Q: The target is a HicB-like antitoxin domain protein from Methanomicrobiales, and the binder is an antibody Fv.

Target sequence: MRYTVMIREDEEGGFLASCPDLPGCHSEGDTLEDAISNIKEAILCYLESLKKDNLPIPMPALFETIDIASV

Starting design: VH: EVQLVESGGGVVQPGGSLRLSCAASGFTFSLGGMHWVRQAPGKGLEWVSVIRAVEGRTYYADSVKGRFSISRDDSKNSLYLQMNSLRTEDTALYYCAKEDYIKAPGSNDYSWVLDVWGQGTTVTVSS VL: QSVLTQPPSASGTPGQRVTISCSGSSSNIGSRGVNWYQQLPGTAPKLLIYSNNNRPSGVPDRFSGSKSGTSASLAISGLQSEDEADYYCAANVRNKRWVFGGGTKLTVL

Computed backbone of the complex, before any changes:
């Protein structure tokens, strides 16, 4: 199963990561590689928490990139 | 029931080495990071180290970096702390603690906690 | 030198309300919130408050927490003699590292 993550640079250095399909699932890291590794761990723990609570596992959404003419 | 039991503490001379163990049960050990936190006699809590579950990344407090090595064996549900080049200021009660990733009621945000701690194992560094 | 600053001591009489402050920064409490731990004499720390103001199961509702900016507060209402303990604030920082306050020794008079 594949989840899409969003990663952005933090203003104070480092990287912030989140998983849009898993509301409230966030992580961070000092480097891009750290942030990717840390959000993967957060996703696994999030899913384990849902299983323990007998809650449904969210299906990954389809993500698309839409080209917007210059405004 | 979640349980963490530390062992391997003792008395060593400065410059010596010691290996601590933490036996874990009652939870999925392979999914969470594990931590060491210490408390010098009469002092507060000091975070020492973490080993992440995924990819086994490790992080250390500056006070121990280069001297301590955290490791885990998921097949044995065990956490370890190898302590080398020990100093008198490393004298403390050493706790292992497990993390959990939990949602607060009424919030969408999940956050990390150190929810279960062992009773600790005592390390004394003296000549 | 604790990254998070707490008063070294606090006191109250049974039935009173006591608060314990914790001062941090934007990189810890400000962006990540605060947890609180109770350490009874001779015991391991026990999680008391998480995510600023939430109680784990088994923690009495006379314990409450709050956060404002980079500062946090633990309040104990209806103070009881068994509340005499050391209290630590804690915050998660980058790469799952933790920082703790220096601790507050609460004395119940």
């Amino acid at each position: 199963m594949r989840y899409t993550v969003m990663i952005r640079e933090d203003e104070e250095g480092g990287f912030l990561a989140s998983c849009p399909d898993l509301p409230g699932c966030h992580s961070e890291g000092d480097t891009l590689e750290d942030a990717i590794s840390n959000i993967k761990e957060a996703i696994l723990c999030y899913l384990e928490s849902l299983k323990k609570d007998n809650l449904p596992i969210p299906m990954p959404a389809l993500f698309e990139t839409i080209d917007i003419a210059s405004v | 029931e979640v349980q963490l039991v530390e062992s391997g503490g003792g008395v060593v001379q400065p410059g010596g080495s010691l290996r601590l163990s933490c036996a874990a049960s009652g939870f999925t050990f392979s999914l969470g990071g594990m931590h060491w936190v210490r408390q010098a006699p009469g002092k507060g809590l000091e975070w020492v180290s973490v080993i992440r579950a995924v990819e086994g990344r490790t992080y250390y407090a500056d006070s121990v970096k280069g001297r301590f090595s955290i490791s885990r064996d998921d097949s044995k549900n065990s956490l370890y702390l190898q302590m080398n080049s020990l100093r008198t200021e490393d004298t403390a009660l050493y706790y292992c603690a497990k993390e959990d990733y939990i949602k607060a009621p009424g919030s969408n945000d999940y956050s990390w906690v150190l929810d279960v701690w062992g009773q600790g194992t005592t390390v004394t560094v003296s000549s | 030198q604790s990254v998070l600053t707490q008063p070294p001591s606090a006191s109250g009489t049974p039935g009173q309300r006591v608060t314990i402050s914790c001062s941090g920064s934007s990189s810890n409490i400000g962006s990540r919130g605060v947890n609180w731990y109770q350490q009874l004499p001779g015991t391991a720390p026990k999680l008391l408050i998480y995510s600023n103001n939430n109680r784990p199961s088994g923690v009495p509702d006379r314990f409450s927490g709050s956060k404002s900016g980079t500062s946090a507060s633990l309040a104990i209402s209806g103070l009881q003699s068994e509340d005499e303990a050391d209290y630590y604030c804690a915050a998660n920082v980058r790469n799952k590292r933790w920082v703790f306050g220096g601790g507050t020794k609460l004395t119940v008079l």

What does the site look like?

A: It spans a helix from Glu33 to Lys52, the strand from His26 to Gly29 and nearby loops, mixing acidic and nonpolar surfaces. Target residues have no prefix, while H: and L: mark the binder's heavy and light chains, each numbered sequentially. All structures and outcomes here are computed rather than measured, so real binding may differ.

Q: What does H:Leu31Ile do in CDR-H1?

A: It is predicted to be tolerated, with no gain. Leucine rests against Glu48, whereas isoleucine meets Leu44 and Cys45, and the salt bridge from L:Lys96 to Glu41 disappears. Gains and losses may cancel. The starting design remains the running best.

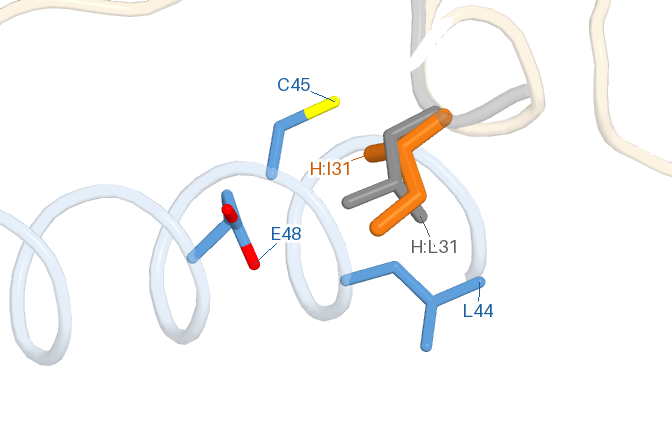
H:Leu31Ile beside Leu44, Cys45 and Glu48, with the old side chain gray, the new one orange and target residues blue. Dashes in these pictures mark polar contacts in a single prediction; a bond that most other predictions lack is treated as absent in the text.

Q: How about H:Glu55Asp + H:Tyr101Phe?

A: Predicted affinity holds steady, and neither change is kept. The shorter acid in CDR-H2 still hydrogen-bonds to Ser37. In CDR-H3, phenylalanine loses tyrosine's bonds to the Gly24 and His26 backbone but still covers Cys25, Ala42, Cys45 and Tyr46, suggesting that the ring matters more than its hydroxyl.

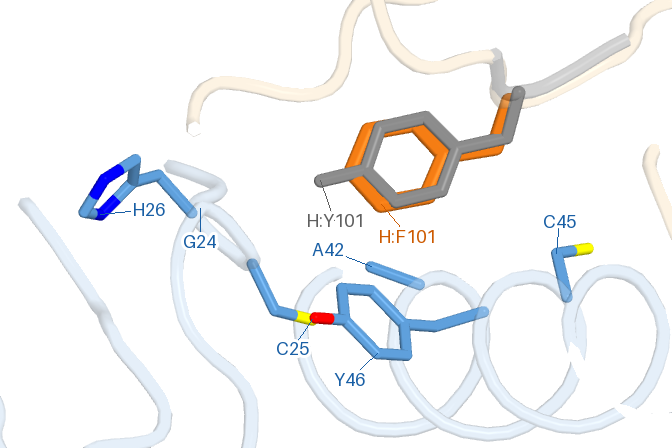
H:Tyr101Phe with Gly24, Cys25, His26, Ala42, Cys45 and Tyr46.

Q: And H:Asp100Phe in CDR-H3?

A: This mutant is predicted to be tolerated but is not adopted. Neither residue touches the target consistently, which may be why trading a charge for a ring matters little.

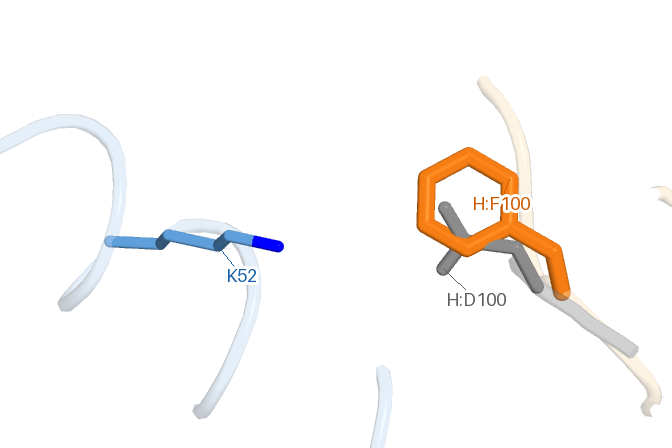
H:Asp100Phe with the target's Lys52.

Q: What happens with H:Tyr110Gln in the same loop?

A: Predicted affinity decreases, so tyrosine stays. It lies against Gly24 and Tyr46 and pairs its backbone with that of Gly24. The mutant cannot be placed reliably, so lost aromatic packing is only a possible explanation.

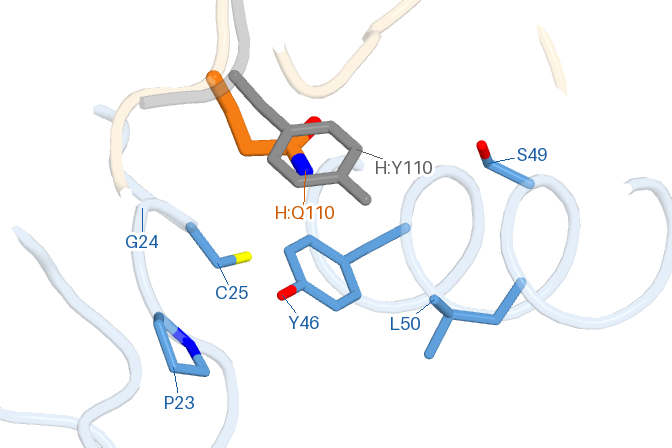
H:Tyr110Gln with target residues including Gly24 and Tyr46.

Q: What about H:Tyr101Phe + L:Arg94Gly?

A: Predicted affinity is about the same, and the running best stands. Phenylalanine again preserves the ring contacts. In CDR-L3, glycine gives up arginine's salt bridges to Asp10 and Asp30, its bond to the Gly13 backbone and its packing against Glu28. Those contacts appear dispensable in this combination.

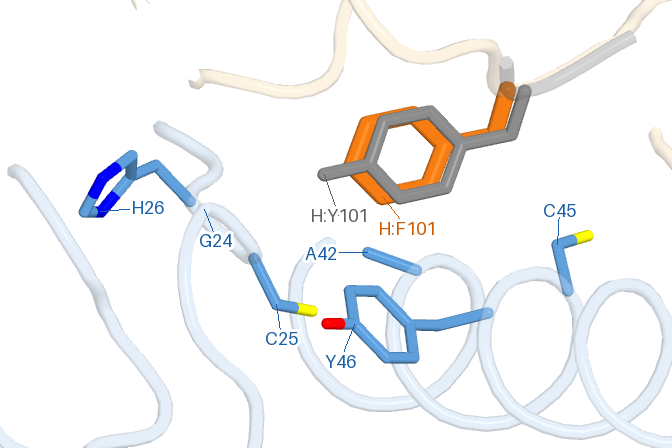
H:Tyr101Phe among target residues including Cys25, Ala42 and Cys45.

Q: How does H:Arg52Gly fare in CDR-H2?

A: Predicted affinity increases, making this the running best. Arginine hydrogen-bonds to Asn38 and forms a salt bridge with Glu41, while glycine only grazes Glu41. However, H:Tyr59 now packs against Asp34, and L:Asn95 reaches Gly29 and the Asp30 backbone. Removing a bulky side chain may let its neighbours settle better.

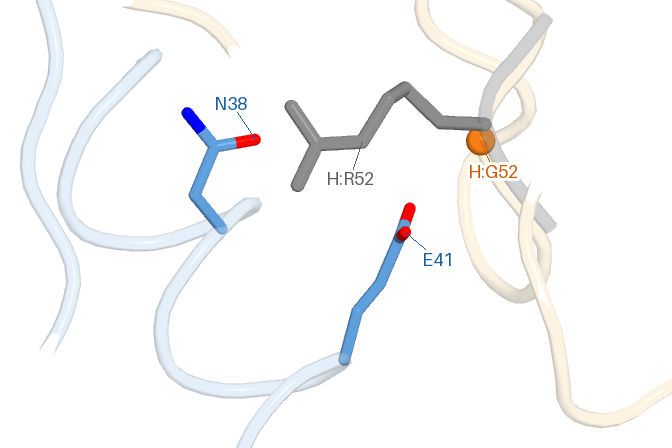
H:Arg52Gly with Asn38 and Glu41.

Q: What comes of H:Glu55Gly + L:Asn95Leu?

A: The pair is predicted to be damaging and is dropped. Glycine loses glutamate's hydrogen bond to Ser37 and salt bridge to Lys40. In CDR-L3, leucine lies along Glu28, Gly29 and Asp30 but cannot reproduce asparagine's hydrogen bonds to Asp30 and Asp34. Either loss could be responsible.

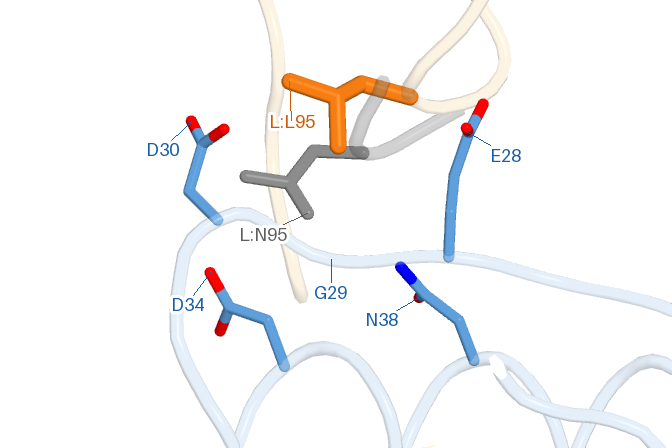
L:Asn95Leu with Glu28, Gly29, Asp30, Asp34 and Asn38.

Q: And H:Gly32Tyr + H:Asn108Gly?

A: Together they are predicted to be advantageous, and both enter the running best. Where glycine has no lasting contact in CDR-H1, tyrosine leans on Cys45 and hydrogen-bonds to Lys52. In CDR-H3, either residue merely brushes Pro23 and Gly24. H:Ala53 and H:Trp112 also gain packing against Glu41. The new ring offers a plausible explanation, but neither change is tested alone.

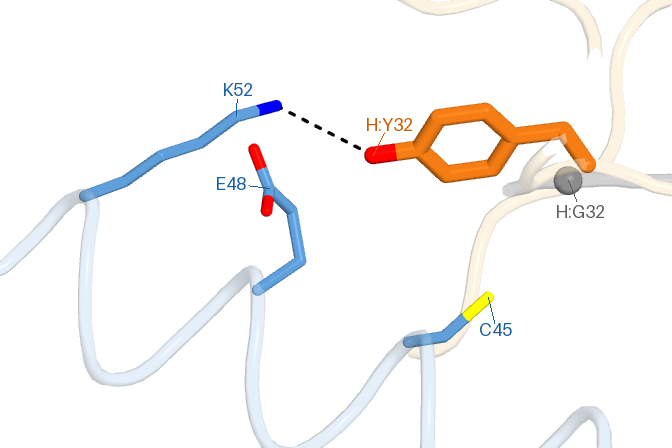
H:Gly32Tyr with Cys45, Glu48 and Lys52.

Q: What does H:Gly108Leu do?

A: It lowers predicted affinity, so glycine stays. Both residues only skim Pro23 and Gly24, and the contacts do not explain the decline. The loop may prefer glycine's flexibility.

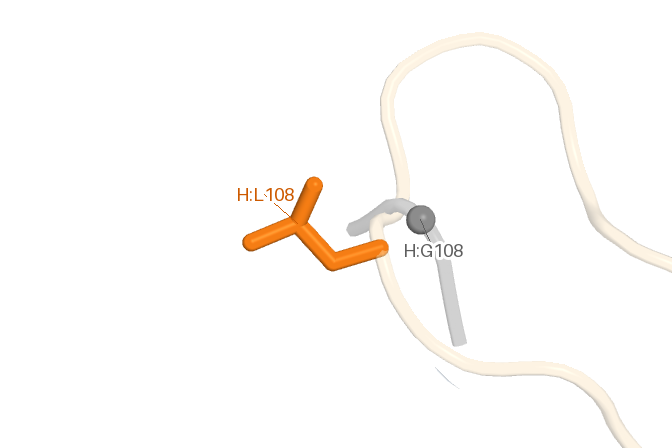
H:Gly108Leu, with no target residue close enough to draw.

Q: What about L:Asn95Leu alone?

A: Predicted affinity decreases sharply, and asparagine is retained. Leucine still touches Gly29 and Asp30, but the hydrogen bonds to Asp30, Asp34 and Asn38 vanish. A nonpolar side chain probably leaves this polar patch without suitable partners.

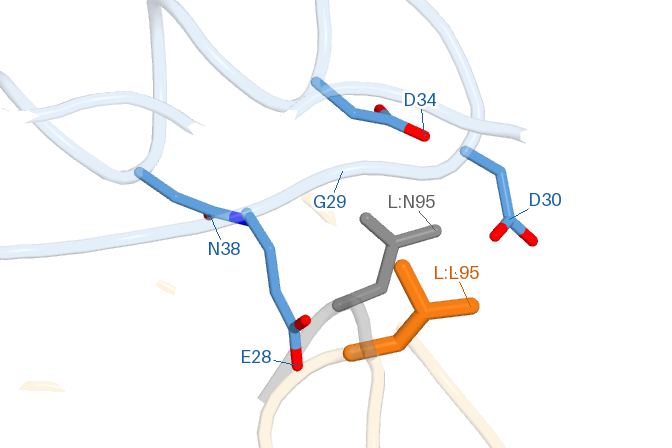
L:Asn95Leu with target residues including Asp30, Asp34 and Asn38.

Q: How does H:Ala53Val fare in CDR-H2?

A: It is predicted to be damaging and is set aside. Valine keeps alanine's backbone hydrogen bond and packing with Glu41, but H:Glu55 loses its bond to Ser37. The extra bulk may nudge the loop.

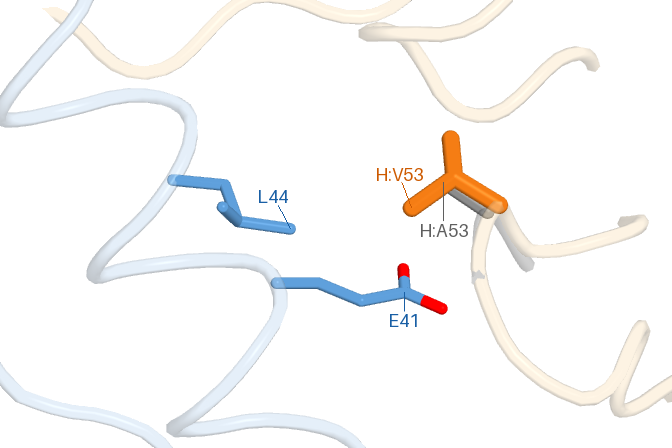
H:Ala53Val with Glu41 and Leu44.

Q: What happens with H:Gly52Arg + L:Arg94Met?

A: Predicted affinity decreases, and neither is kept. The restored arginine regains Asn38 and Glu41, while H:Tyr59 and L:Asn95 lose the packing that accompanies its removal. Methionine touches Glu28 and Gly29 but lacks the Asp30 salt bridge and Gly13 bond. This fits crowding by H:Arg52, although methionine may contribute.

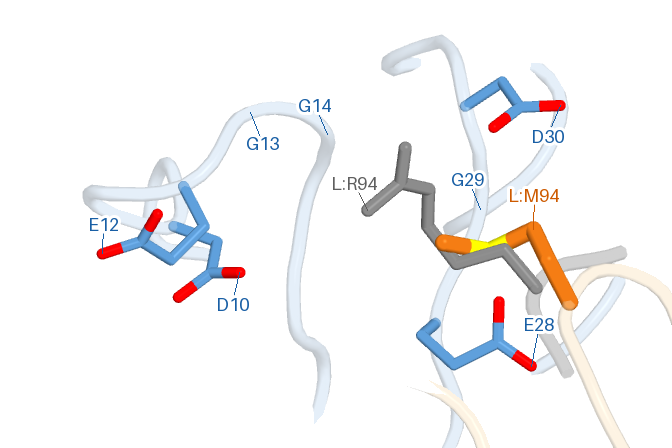
L:Arg94Met with target residues including Gly13, Glu28, Gly29 and Asp30.

Q: And H:Ala53Tyr + H:Tyr110Met?

A: This mutant is predicted to be severely damaging, so the running best stands. H:Tyr53 extends from Glu41 to Leu44 and Cys45, and methionine preserves the Gly24 and Tyr46 contacts while adding a backbone bond to His26. Yet H:Tyr32 loses Cys45, and H:Asp109 loses its bond to His26. The new ring may displace H:Tyr32, but the two changes cannot be separated.

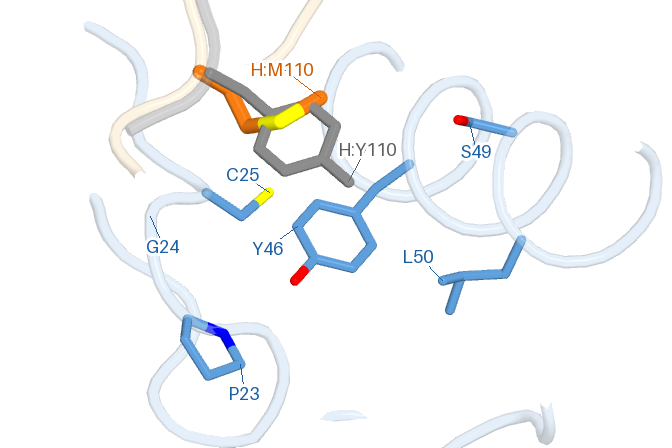
H:Tyr110Met with target residues including Gly24 and Tyr46.

Q: What does H:Tyr101Phe do by itself?

A: It is predicted to be tolerated, without benefit, so tyrosine stays. Phenylalanine loses the His26 backbone bond, keeps Cys25, Ala42 and Cys45, and adds Tyr46. Once more, the hydroxyl seems optional.

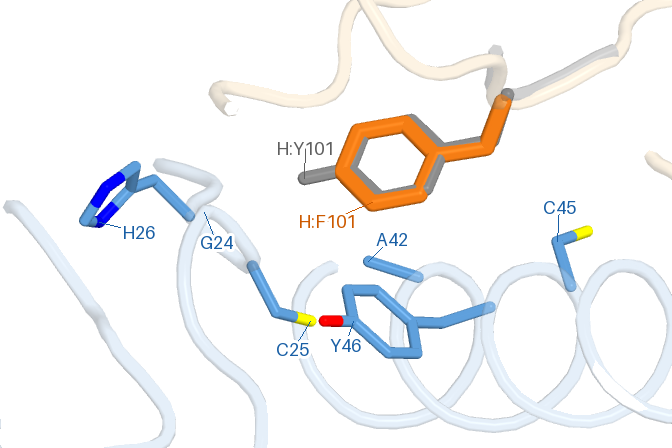
H:Tyr101Phe with target residues including His26, Cys45 and Tyr46.

Q: How about H:Ser111Tyr in CDR-H3?

A: Predicted affinity increases, and this mutant becomes the running best. Neither residue holds a stable contact with the target, so the contacts give no explanation. Tyrosine might support the loop between H:Tyr110 and H:Trp112.

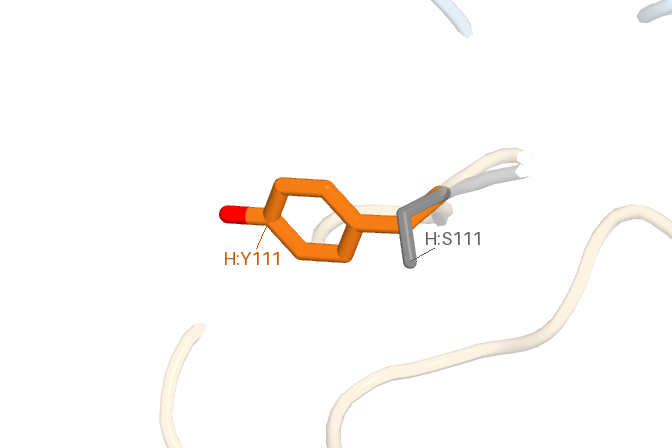
H:Ser111Tyr, with no target residue near enough to show.

Q: Which design is best overall?

A: It carries H:Gly32Tyr + H:Arg52Gly + H:Asn108Gly + H:Ser111Tyr. Its predicted affinity is far above that of the start, and its interface is modelled with confidence.

Final design: VH: EVQLVESGGGVVQPGGSLRLSCAASGFTFSLYGMHWVRQAPGKGLEWVSVIGAVEGRTYYADSVKGRFSISRDDSKNSLYLQMNSLRTEDTALYYCAKEDYIKAPGSGDYYWVLDVWGQGTTVTVSS VL: QSVLTQPPSASGTPGQRVTISCSGSSSNIGSRGVNWYQQLPGTAPKLLIYSNNNRPSGVPDRFSGSKSGTSASLAISGLQSEDEADYYCAANVRNKRWVFGGGTKLTVL

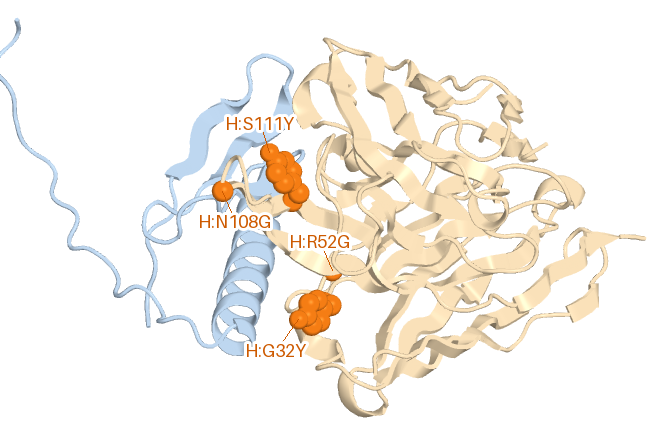
The final complex, with the target pale blue, the binder pale orange and side chains that differ from the start as orange spheres.

Q: What does this target want from a binder?

A: The predictions favor aromatic rings over the nonpolar patch formed by Cys25, Ala42, Cys45 and Tyr46. H:Tyr32, H:Tyr101, H:Tyr110 and H:Trp112 supply them, and phenylalanine serves about equally at H:101. The polar patch of Asp30, Asp34 and Asn38 appears to need a hydrogen-bonding side chain, with L:Asn95 the clearest case. Nearby, H:Arg57 pairs with Asp34, L:Arg32 with Glu28, L:Lys96 with Glu41, and L:Arg94 and L:Arg97 with Asp30.

The predictions also favor small residues facing Glu41, namely H:Gly52 and H:Ala53, along with tyrosine at H:111 and glycine over leucine at H:108. They argue against leucine at L:95, glutamine at H:110 and extra bulk at H:52 or H:53, even when the larger side chain adds contacts of its own.